# Designing an antibody Fv against the replisome organizer

Target, the replisome organizer: MARKRMISPNFWTDEKVGECSVQERLLFMGLISNADDEGYGRANPKLLKSLIFPYDDLRASDLEKWLSHLGGLKMLVLYKYEEQTYYYLPNFLKHQTINKPTETDFPRLETERCSITTVVIQ

Starting Fv (heavy chain H:, light chain L:, each numbered sequentially; target residues take no prefix): VH: QVQLQQSGPGLVKPSGTLSLTCAVSGASNILNLYWSWVRQSPGRGLEWIGGILGNVLTRYSPSLKSRVTMSVDQPKNQFSLHLTSVTAADTAVYYCARLTDKNGYWGQGTLVTVSS VL: DIQLTQSPSSLSVSVGDRVTITCRASQAIYTRLAWYQQKPGKAPKLLLYAASKLQSGVPSRFSGSGSGTDFTLTISSLQPEDFATYYCQHNHLGKFFGGGTKVEIK

Computed backbone of the complex, before any changes:
Amino acid sequence: MARKRMISPNFWTDEKVGECSVQERLLFMGLISNADDEGYGRANPKLLKSLIFPYDDLRASDLEKWLSHLGGLKMLVLYKYEEQTYYYLPNFLKHQTINKPTETDFPRLETERCSITTVVIQ
Amino acid sequence: QVQLQQSGPGLVKPSGTLSLTCAVSGASNILNLYWSWVRQSPGRGLEWIGGILGNVLTRYSPSLKSRVTMSVDQPKNQFSLHLTSVTAADTAVYYCARLTDKNGYWGQGTLVTVSS
Amino acid sequence: DIQLTQSPSSLSVSVGDRVTITCRASQAIYTRLAWYQQKPGKAPKLLLYAASKLQSGVPSRFSGSGSGTDFTLTISSLQPEDFATYYCQHNHLGKFFGGGTKVEIK
């Protein structure tokens, strides 16, 4: 269920955010606002383009690149379950205050047949 | 399916480092999976120490996080626990585990005694 | 982080008794709760997952209920093999356990 989300003031000075492009920062904010109450969402690039960048002339491959980079910075975890790709925001709940949170409709990371697709930048 | 075999010394001197390794069989790529360590001391219950998801995500119990590290050795299909500055309070049976939404797979347990 | 409070810490009961163990989470955890049974010298054994779903091979006398913060494990008619310690566990990336409930013969 969609809700208004909080953004920590400390987000803007985090070193990982300094390695993000402006577009990647905006994408990350969009992921926060579109995540469910447990910090999960679908990582389909066409879907995310329509949800976050509906008025921009962008390709799905741009979002794929940006998602991959955010994953490499450990700002999100990308994973696959039954041929679908999802994201998890590992610090989401640390920054939100959610009354009576709604259970995720997505497979959780602890699900036995999930596989991680994130490539961490060294 | 998943099978976990622990190894490591059962005796550690005070102020030393406890080090344990868990060898995994029956899983094709341990970097894609979440692995945990759990301990149980006499007079206390089960205590989750932490978990590691490949090289992507690490979670540590707040009470232990200043002294604990975990790692994955993908070529050897193993993951490891290190607990520094140990005291007698760290004497426990240590388990490696694969704890999923539907299953719990546990190593055989290793009694680690902290003693001179 | 999630704290789980189990009660009671121990029970002295007889074969055939109905046993009820409770687990309360410090914040909502939905149905992300597992119940484990442990006998001395053995690794824990998963009984229930997703708060109420029986693991394969677990007798139907075991049942679970709850969602959110308050959870219950019930053994409808205790058998001799059920004397053990029982743990609830928040089943997420943090795998926090409750303090345990020792079920002993009266």

All structures here are computed, and every gain, loss or unchanged outcome is likewise a prediction, not a measurement.

## Around Glu38 and Glu110

What does H:L99F/L:R32Y do to the starting design?

Result: Predicted binding is much stronger, and this candidate becomes the parent. L:Arg32 forms salt bridges with Glu38 and Glu110 but sits near the like charge of Arg108. Tyrosine packs against and hydrogen-bonds to Glu38, Glu103 and Arg108, so a neutral, polar ring may suit this mixed-charge patch. H:Phe99 only grazes Glu110 and Thr111, where leucine has no steady contact. Neither change is tested alone.

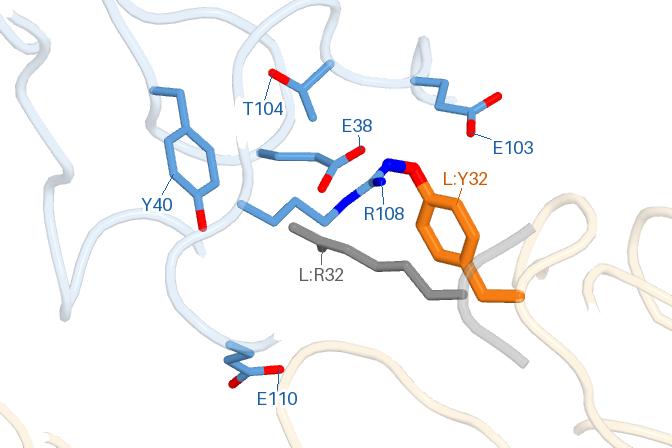
L:R32Y among Glu38, Glu103, Arg108 and Glu110, with the old side chain gray, the new one orange and target residues blue. Only one of the repeated predictions is pictured each time, with dashes for its possible hydrogen bonds; the description keeps to bonds found in a majority of the models.

How does L:G94E fare?

Result: It ranks far worse. L:Gly94 brushes Glu110, whereas glutamate finds no steady partner. Farther away, the first heavy-chain loop, CDR-H1, loses contacts with Arg113 and Cys114. The local contacts do not explain so large a drop.

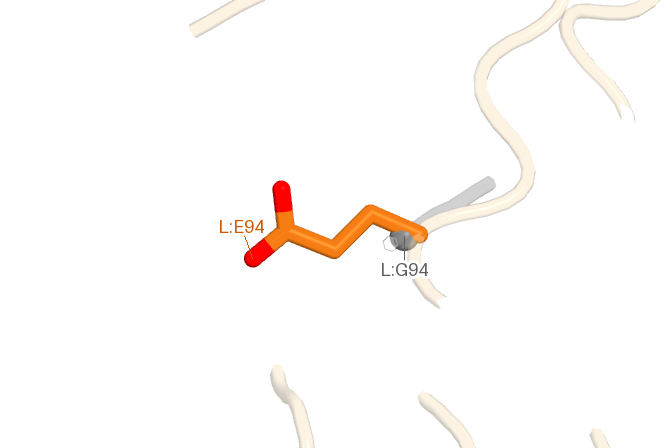
L:G94E, with no target residue near enough to draw.

## The heavy-chain loops and their light-chain neighbors

What happens with H:L53E?

Result: Predicted affinity falls. H:Leu53 rests on Leu109 and Ile116. With glutamate, the Fv adopts a different pose, in which the new residue pairs with Arg42 and touches Leu47. The original hydrophobic patch probably accommodates a charge poorly.

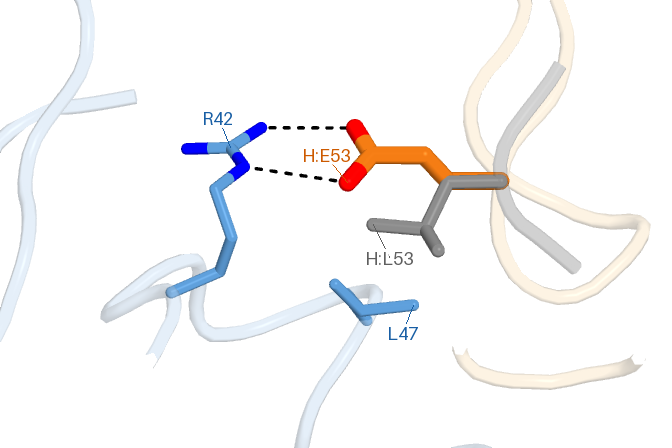
H:L53E beside Arg42 and Leu47, with the old binder laid onto the new pose.

What is the effect of H:N32W/H:R98K/H:D101Y/L:Y32R?

Result: The predicted effect is strongly negative, and no reliable pose emerges. The changes replace the L:Tyr32 network, the H:Asn32 contacts with Cys114 and Ile116, and the residues that hydrogen-bond to Thr111, H:Arg98 and H:Asp101. Their separate costs are unknown.

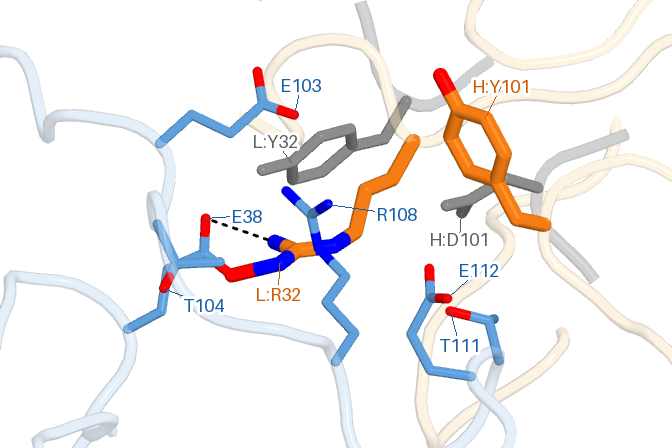
L:Y32R and H:D101Y with Glu38, Glu103, Arg108, Thr111 and Glu112.

How does H:L53I/H:L57Y/H:R98F/H:F99M compare with the parent?

Result: Predicted binding is much weaker. H:Ile53 keeps leucine's partners, and H:Met99 stays peripheral. Where H:Leu57 skims Tyr88 and Pro90, tyrosine packs broadly and hydrogen-bonds to Glu110. H:Phe98 trades arginine's bond to the Thr111 backbone for contact with Arg113, and H:Asp101 loses its side-chain bond to Thr111. Broader packing does not ensure a better design.

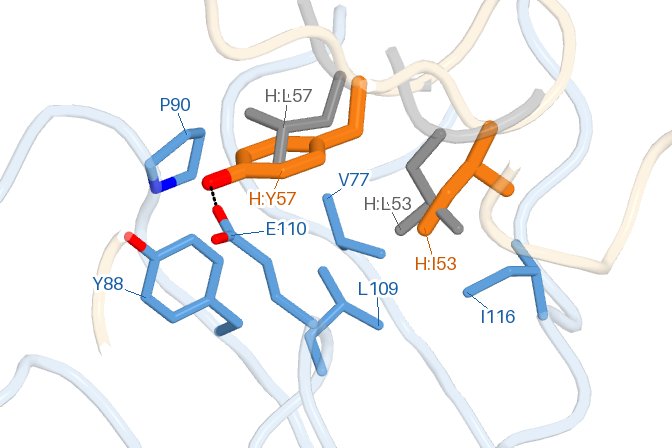
H:L57Y and H:L53I against Val77, Tyr88, Pro90, Leu109, Glu110 and Ile116.

Where does H:N32T/H:L33P/H:R59I/L:Y30N rank?

Result: It ranks worse. H:Thr32 touches Ser115 instead of Cys114 and Ile116, and H:Pro33 loses leucine's contact with Arg113. H:Ile59 cannot reproduce arginine's polar links to Tyr88, Pro90 and Glu110. L:Tyr30 spans Pro101 to Glu103, but asparagine retains only Glu103. Any of these losses could contribute.

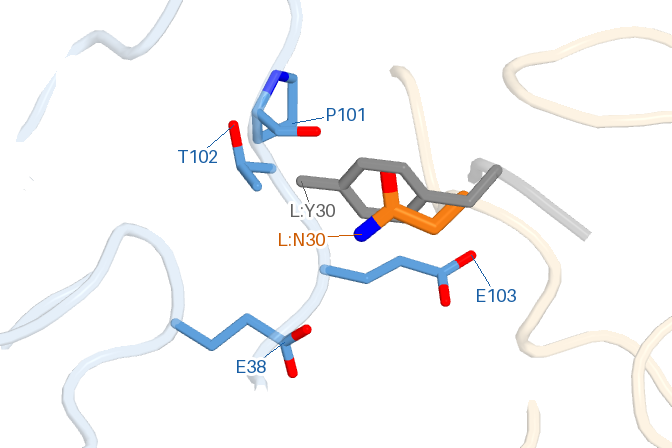
L:Y30N beside Glu38, Pro101, Thr102 and Glu103.

What follows from H:N55S/H:V56S/L:Y32N/L:N91Y?

Result: Predicted affinity falls sharply, and the Fv cannot be placed with confidence. In the parent, H:Asn55 touches Val120, H:Val56 sits against Val77, Ile116 and Thr118, and L:Asn91 grazes Thr111. Losing the valine's hydrophobic surface and the L:Tyr32 ring is a plausible cause, though neither is isolated.

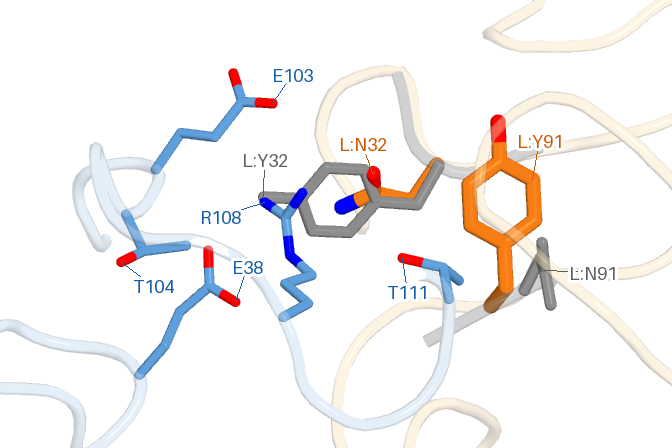
L:Y32N and L:N91Y laid onto the parent's pose, near Glu38, Glu103, Arg108 and Thr111.

## The Pro101 and Arg113 stretches

What does L:Y30R do by itself?

Result: Predicted binding is far weaker, with no dependable pose. L:Tyr30 lies along Pro101, Thr102 and Glu103 and hydrogen-bonds to the Pro101 backbone. Arginine might seem a match for Glu103, but the flat ring appears to matter more than an opposite charge.

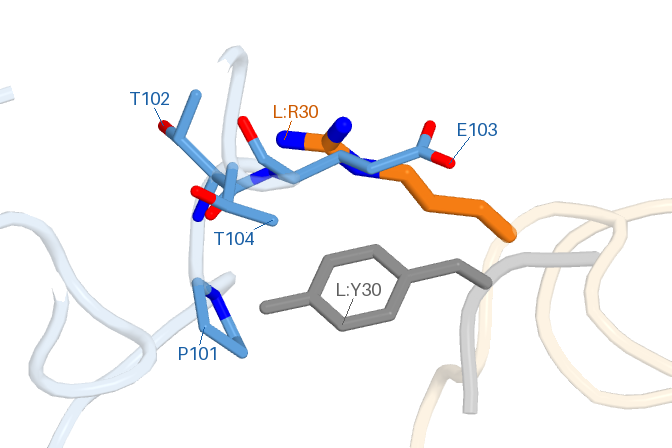
L:Y30R laid onto the parent's pose, beside Pro101, Thr102, Glu103 and Thr104.

How does H:R98M/H:T100I fare?

Result: It ranks about the same, so the parent stays. Methionine gives up the H:Arg98 bond to the Thr111 backbone. H:Ile100 packs against Arg113, whereas threonine only skims Thr111, and H:Asp101 gains a backbone bond to Thr111. Gains and losses may cancel, suggesting that H:Arg98 is replaceable in this setting.

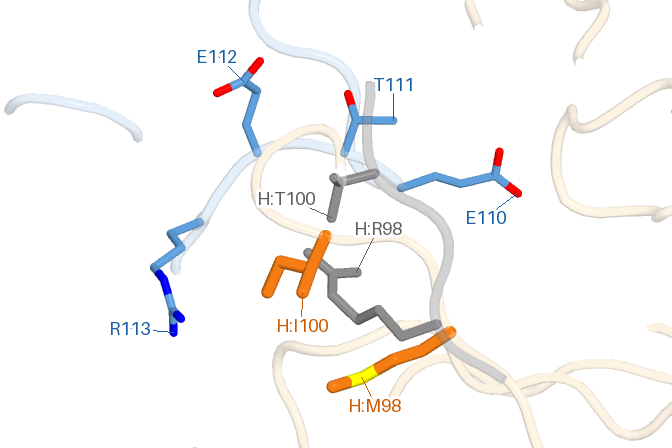
H:T100I and H:R98M along Glu110, Thr111, Glu112 and Arg113.

What is the effect of H:N29R/H:F99Y?

Result: The predicted effect is strongly negative, and the pose becomes uncertain. H:Asn29 makes only glancing contact with Arg113, as H:Phe99 does with Glu110 and Thr111. The new arginine could repel Arg113, or the added hydroxyl could disturb CDR-H3, but the contacts settle neither possibility.

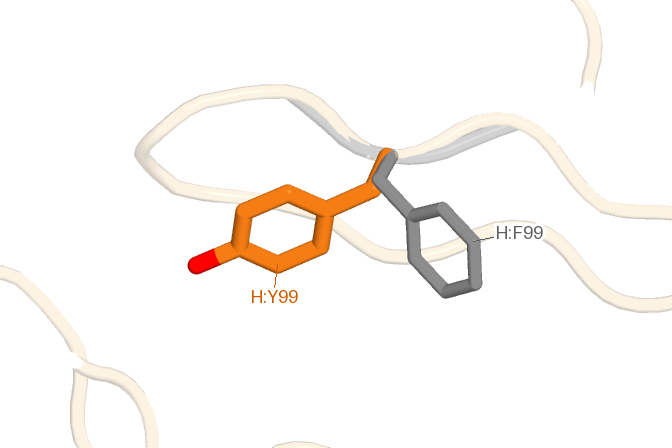
H:F99Y, with no target residue within drawing range.

What happens with H:S28W?

Result: Predicted affinity drops steeply, and no trustworthy pose is found. H:Ser28 hydrogen-bonds to Arg113 through its backbone. Tryptophan has the same backbone atoms, so its bulk may be the problem, crowding the target or reshaping the loop.

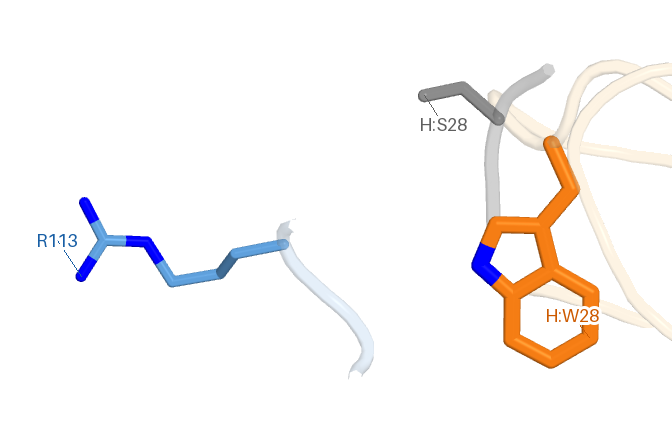
H:S28W next to Arg113.

## CDR-H1 and the light-chain loops

How does H:N32D/H:T58D/L:H92S/L:G94E compare with the parent?

Result: Predicted binding is stronger, and this candidate is the new parent. H:Asp32 packs against Ser115 and Ile116, replacing asparagine's Cys114 contact and bond to the Ile116 backbone. L:Ser92 gives up histidine's bond to Glu38 and lightly touches Arg108 and Glu110. Neither H:Asp58 nor L:Glu94 has a steady partner.

Elsewhere, H:Thr100 gains a bond to Glu112 and H:Asn55 one to Lys74, while H:Ser28 and H:Leu33 release Arg113. No single change can take the credit. L:G94E, very unfavorable alone, is carried forward in this company, which suggests that context matters.

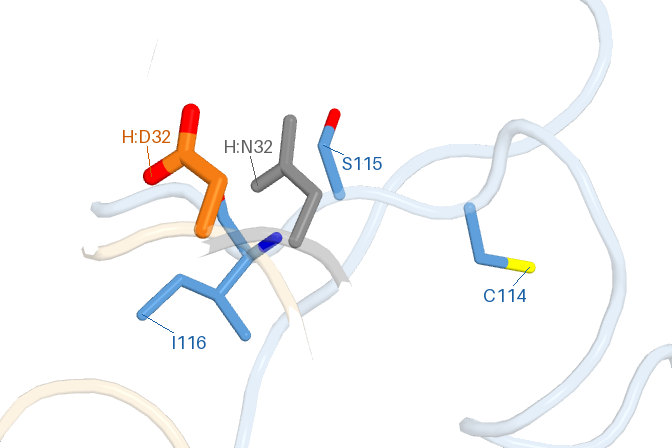
H:N32D beside Cys114, Ser115 and Ile116.

Where does L:Y30R/L:Y32F rank?

Result: It ranks far worse. Of the L:Tyr30 partners, arginine keeps only Pro101 and makes no backbone bond. L:Phe32 still packs against Glu38 and Arg108, but loses Glu103 and has no hydroxyl to bond with Glu38. Since L:Y30R is already costly alone, the hydroxyl's own value remains uncertain.

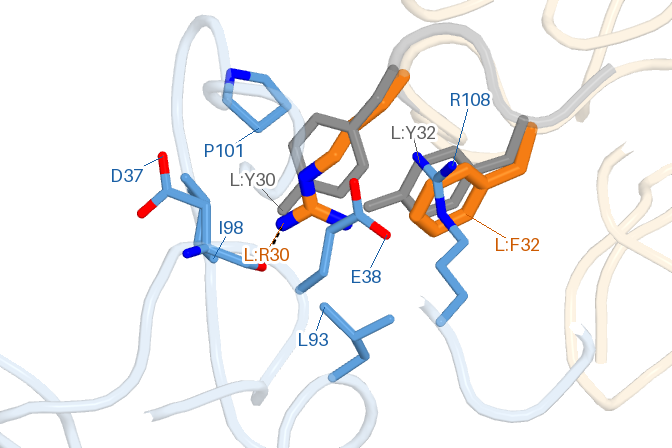
L:Y30R and L:Y32F near the target's Asp37, Glu38, Pro101 and Arg108, with the old binder laid onto the new pose.

What does L:K95A do?

Result: Predicted affinity rises greatly, making this candidate the parent. L:Lys95 only brushes Glu110, and alanine has no steady contact. The visible gains are in CDR-H1: H:Ser28 regains Arg113, and H:Asp32 adds Cys114 and a bond to the Ile116 backbone. The bonds to Lys74 and Glu112 disappear. Trimming the lysine may let the Fv settle differently, an indirect effect.

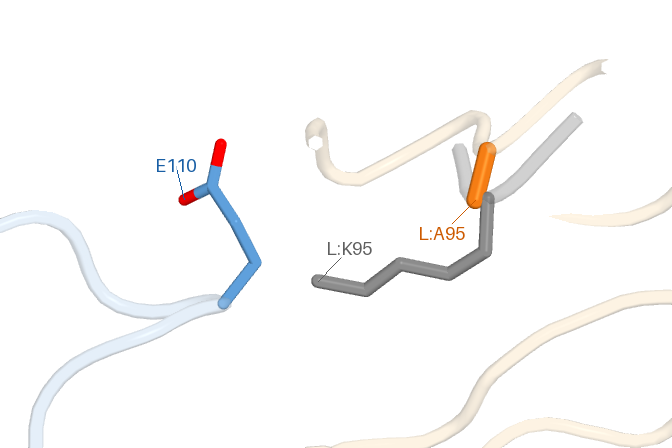
L:K95A near Glu110.

What follows from H:D32R/H:Y34H/H:L57W/H:T100R?

Result: Predicted binding is much weaker, and the placement is unreliable. In the parent, H:Asp32 lies along Cys114 to Ile116, H:Tyr34 meets Glu110, H:Leu57 meets Tyr88 and H:Thr100 skims Thr111. Added bulk, or positive charge near Arg113, could be responsible, but the changes cannot be separated.

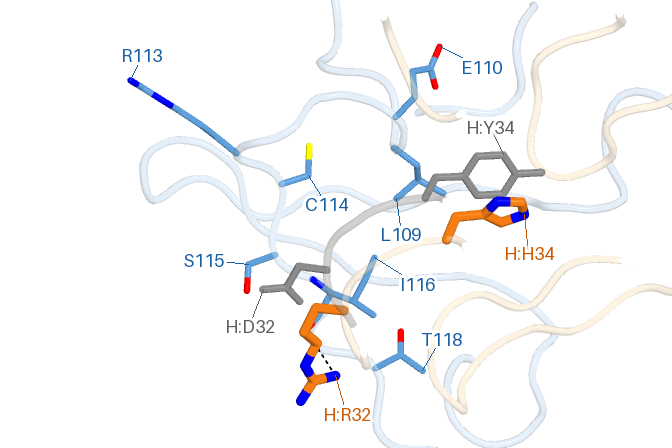
H:D32R and H:Y34H with Leu109, Glu110, Arg113, Cys114, Ser115 and Ile116.

How does L:L93I fare?

Result: It ranks far worse. Like leucine, isoleucine packs against Tyr88 and Glu110 and bonds to Glu110 through its backbone, so the local contacts offer no explanation. CDR-H1, however, loses contacts with Arg113 and Cys114. Branching closer to the backbone may shift how the whole Fv sits.

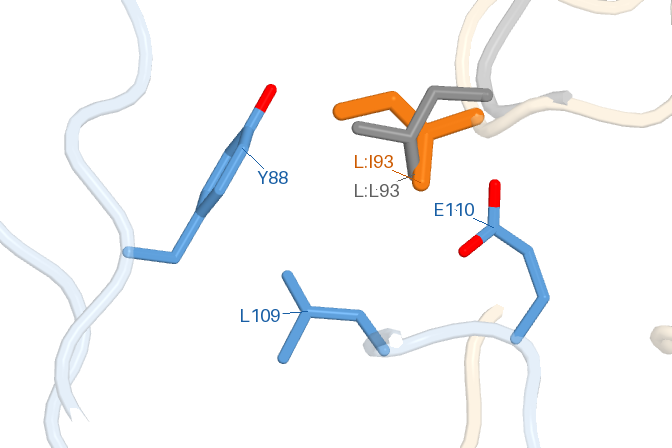
L:L93I against Tyr88, Leu109 and Glu110.

What is the effect of H:L33E/H:D101T/L:Y30K/L:S92Y?

Result: The predicted effect is strongly negative, with no credible pose. The candidate replaces H:Leu33, which rests on Arg113, and H:Asp101, which pairs with Arg108 and bonds to Thr111. It also removes the L:Tyr30 ring and enlarges L:Ser92, close to Arg108 and Glu110. The drop fits the other L:Tyr30 replacements, though any of these changes could contribute.

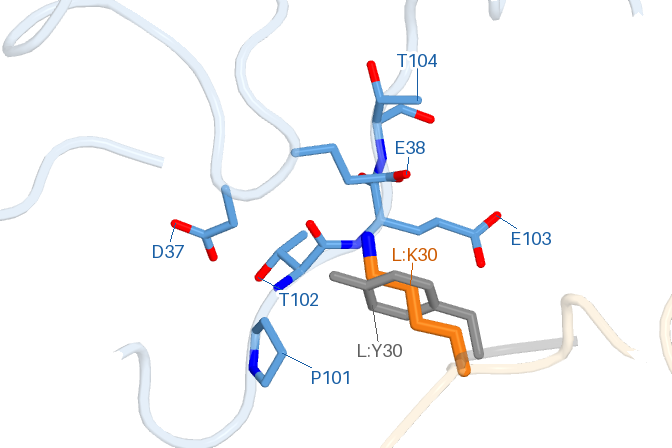
L:Y30K laid onto the parent's pose, near Glu38, Pro101, Thr102 and Glu103.

## The whole interface

The best design carries H:N32D/H:T58D/H:L99F/L:R32Y/L:H92S/L:G94E/L:K95A. It ranks far better than the start, and its interface is predicted with confidence.

Final sequence: VH: QVQLQQSGPGLVKPSGTLSLTCAVSGASNILDLYWSWVRQSPGRGLEWIGGILGNVLDRYSPSLKSRVTMSVDQPKNQFSLHLTSVTAADTAVYYCARFTDKNGYWGQGTLVTVSS VL: DIQLTQSPSSLSVSVGDRVTITCRASQAIYTYLAWYQQKPGKAPKLLLYAASKLQSGVPSRFSGSGSGTDFTLTISSLQPEDFATYYCQHNSLEAFFGGGTKVEIK

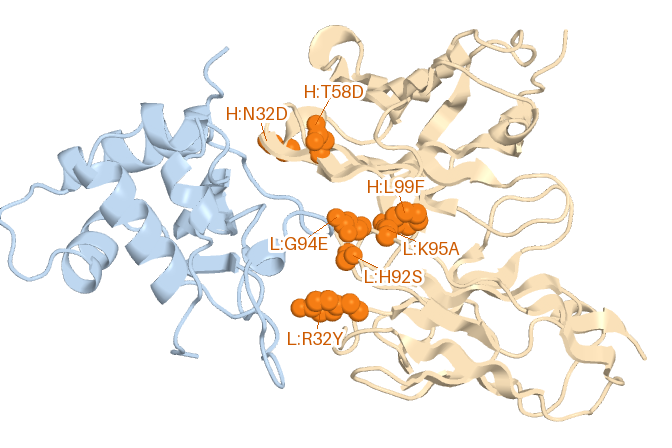
The final complex, with the target pale blue, the binder pale orange and side chains that differ from the start shown as orange spheres.

## What this target wants

On the light chain, the predictions favor tyrosines at L:30 and L:32, whose rings and hydroxyls suit Glu38, Pro101 to Glu103 and Arg108. They prefer leucine to isoleucine at L:93, against Tyr88 and Glu110, and alanine to lysine at L:95.

On the heavy chain, they favor hydrophobic H:Leu53 and H:Val56 against the patch formed by Val77, Leu109 and Ile116. Compact residues at H:28 and H:32, together with H:Leu33, follow Arg113 to Ile116. H:Arg59 bonds to Tyr88 and Pro90, and H:Asp101 to Arg108 and Thr111. Apart from H:28 and H:53, these preferences rest on combined changes and are less certain.

The predictions argue against charge at H:53, great bulk at H:28 and basic residues at L:30. They also caution against judging a change by its nearest contacts alone, since changes in CDR-L3 repeatedly alter how CDR-H1 meets the target.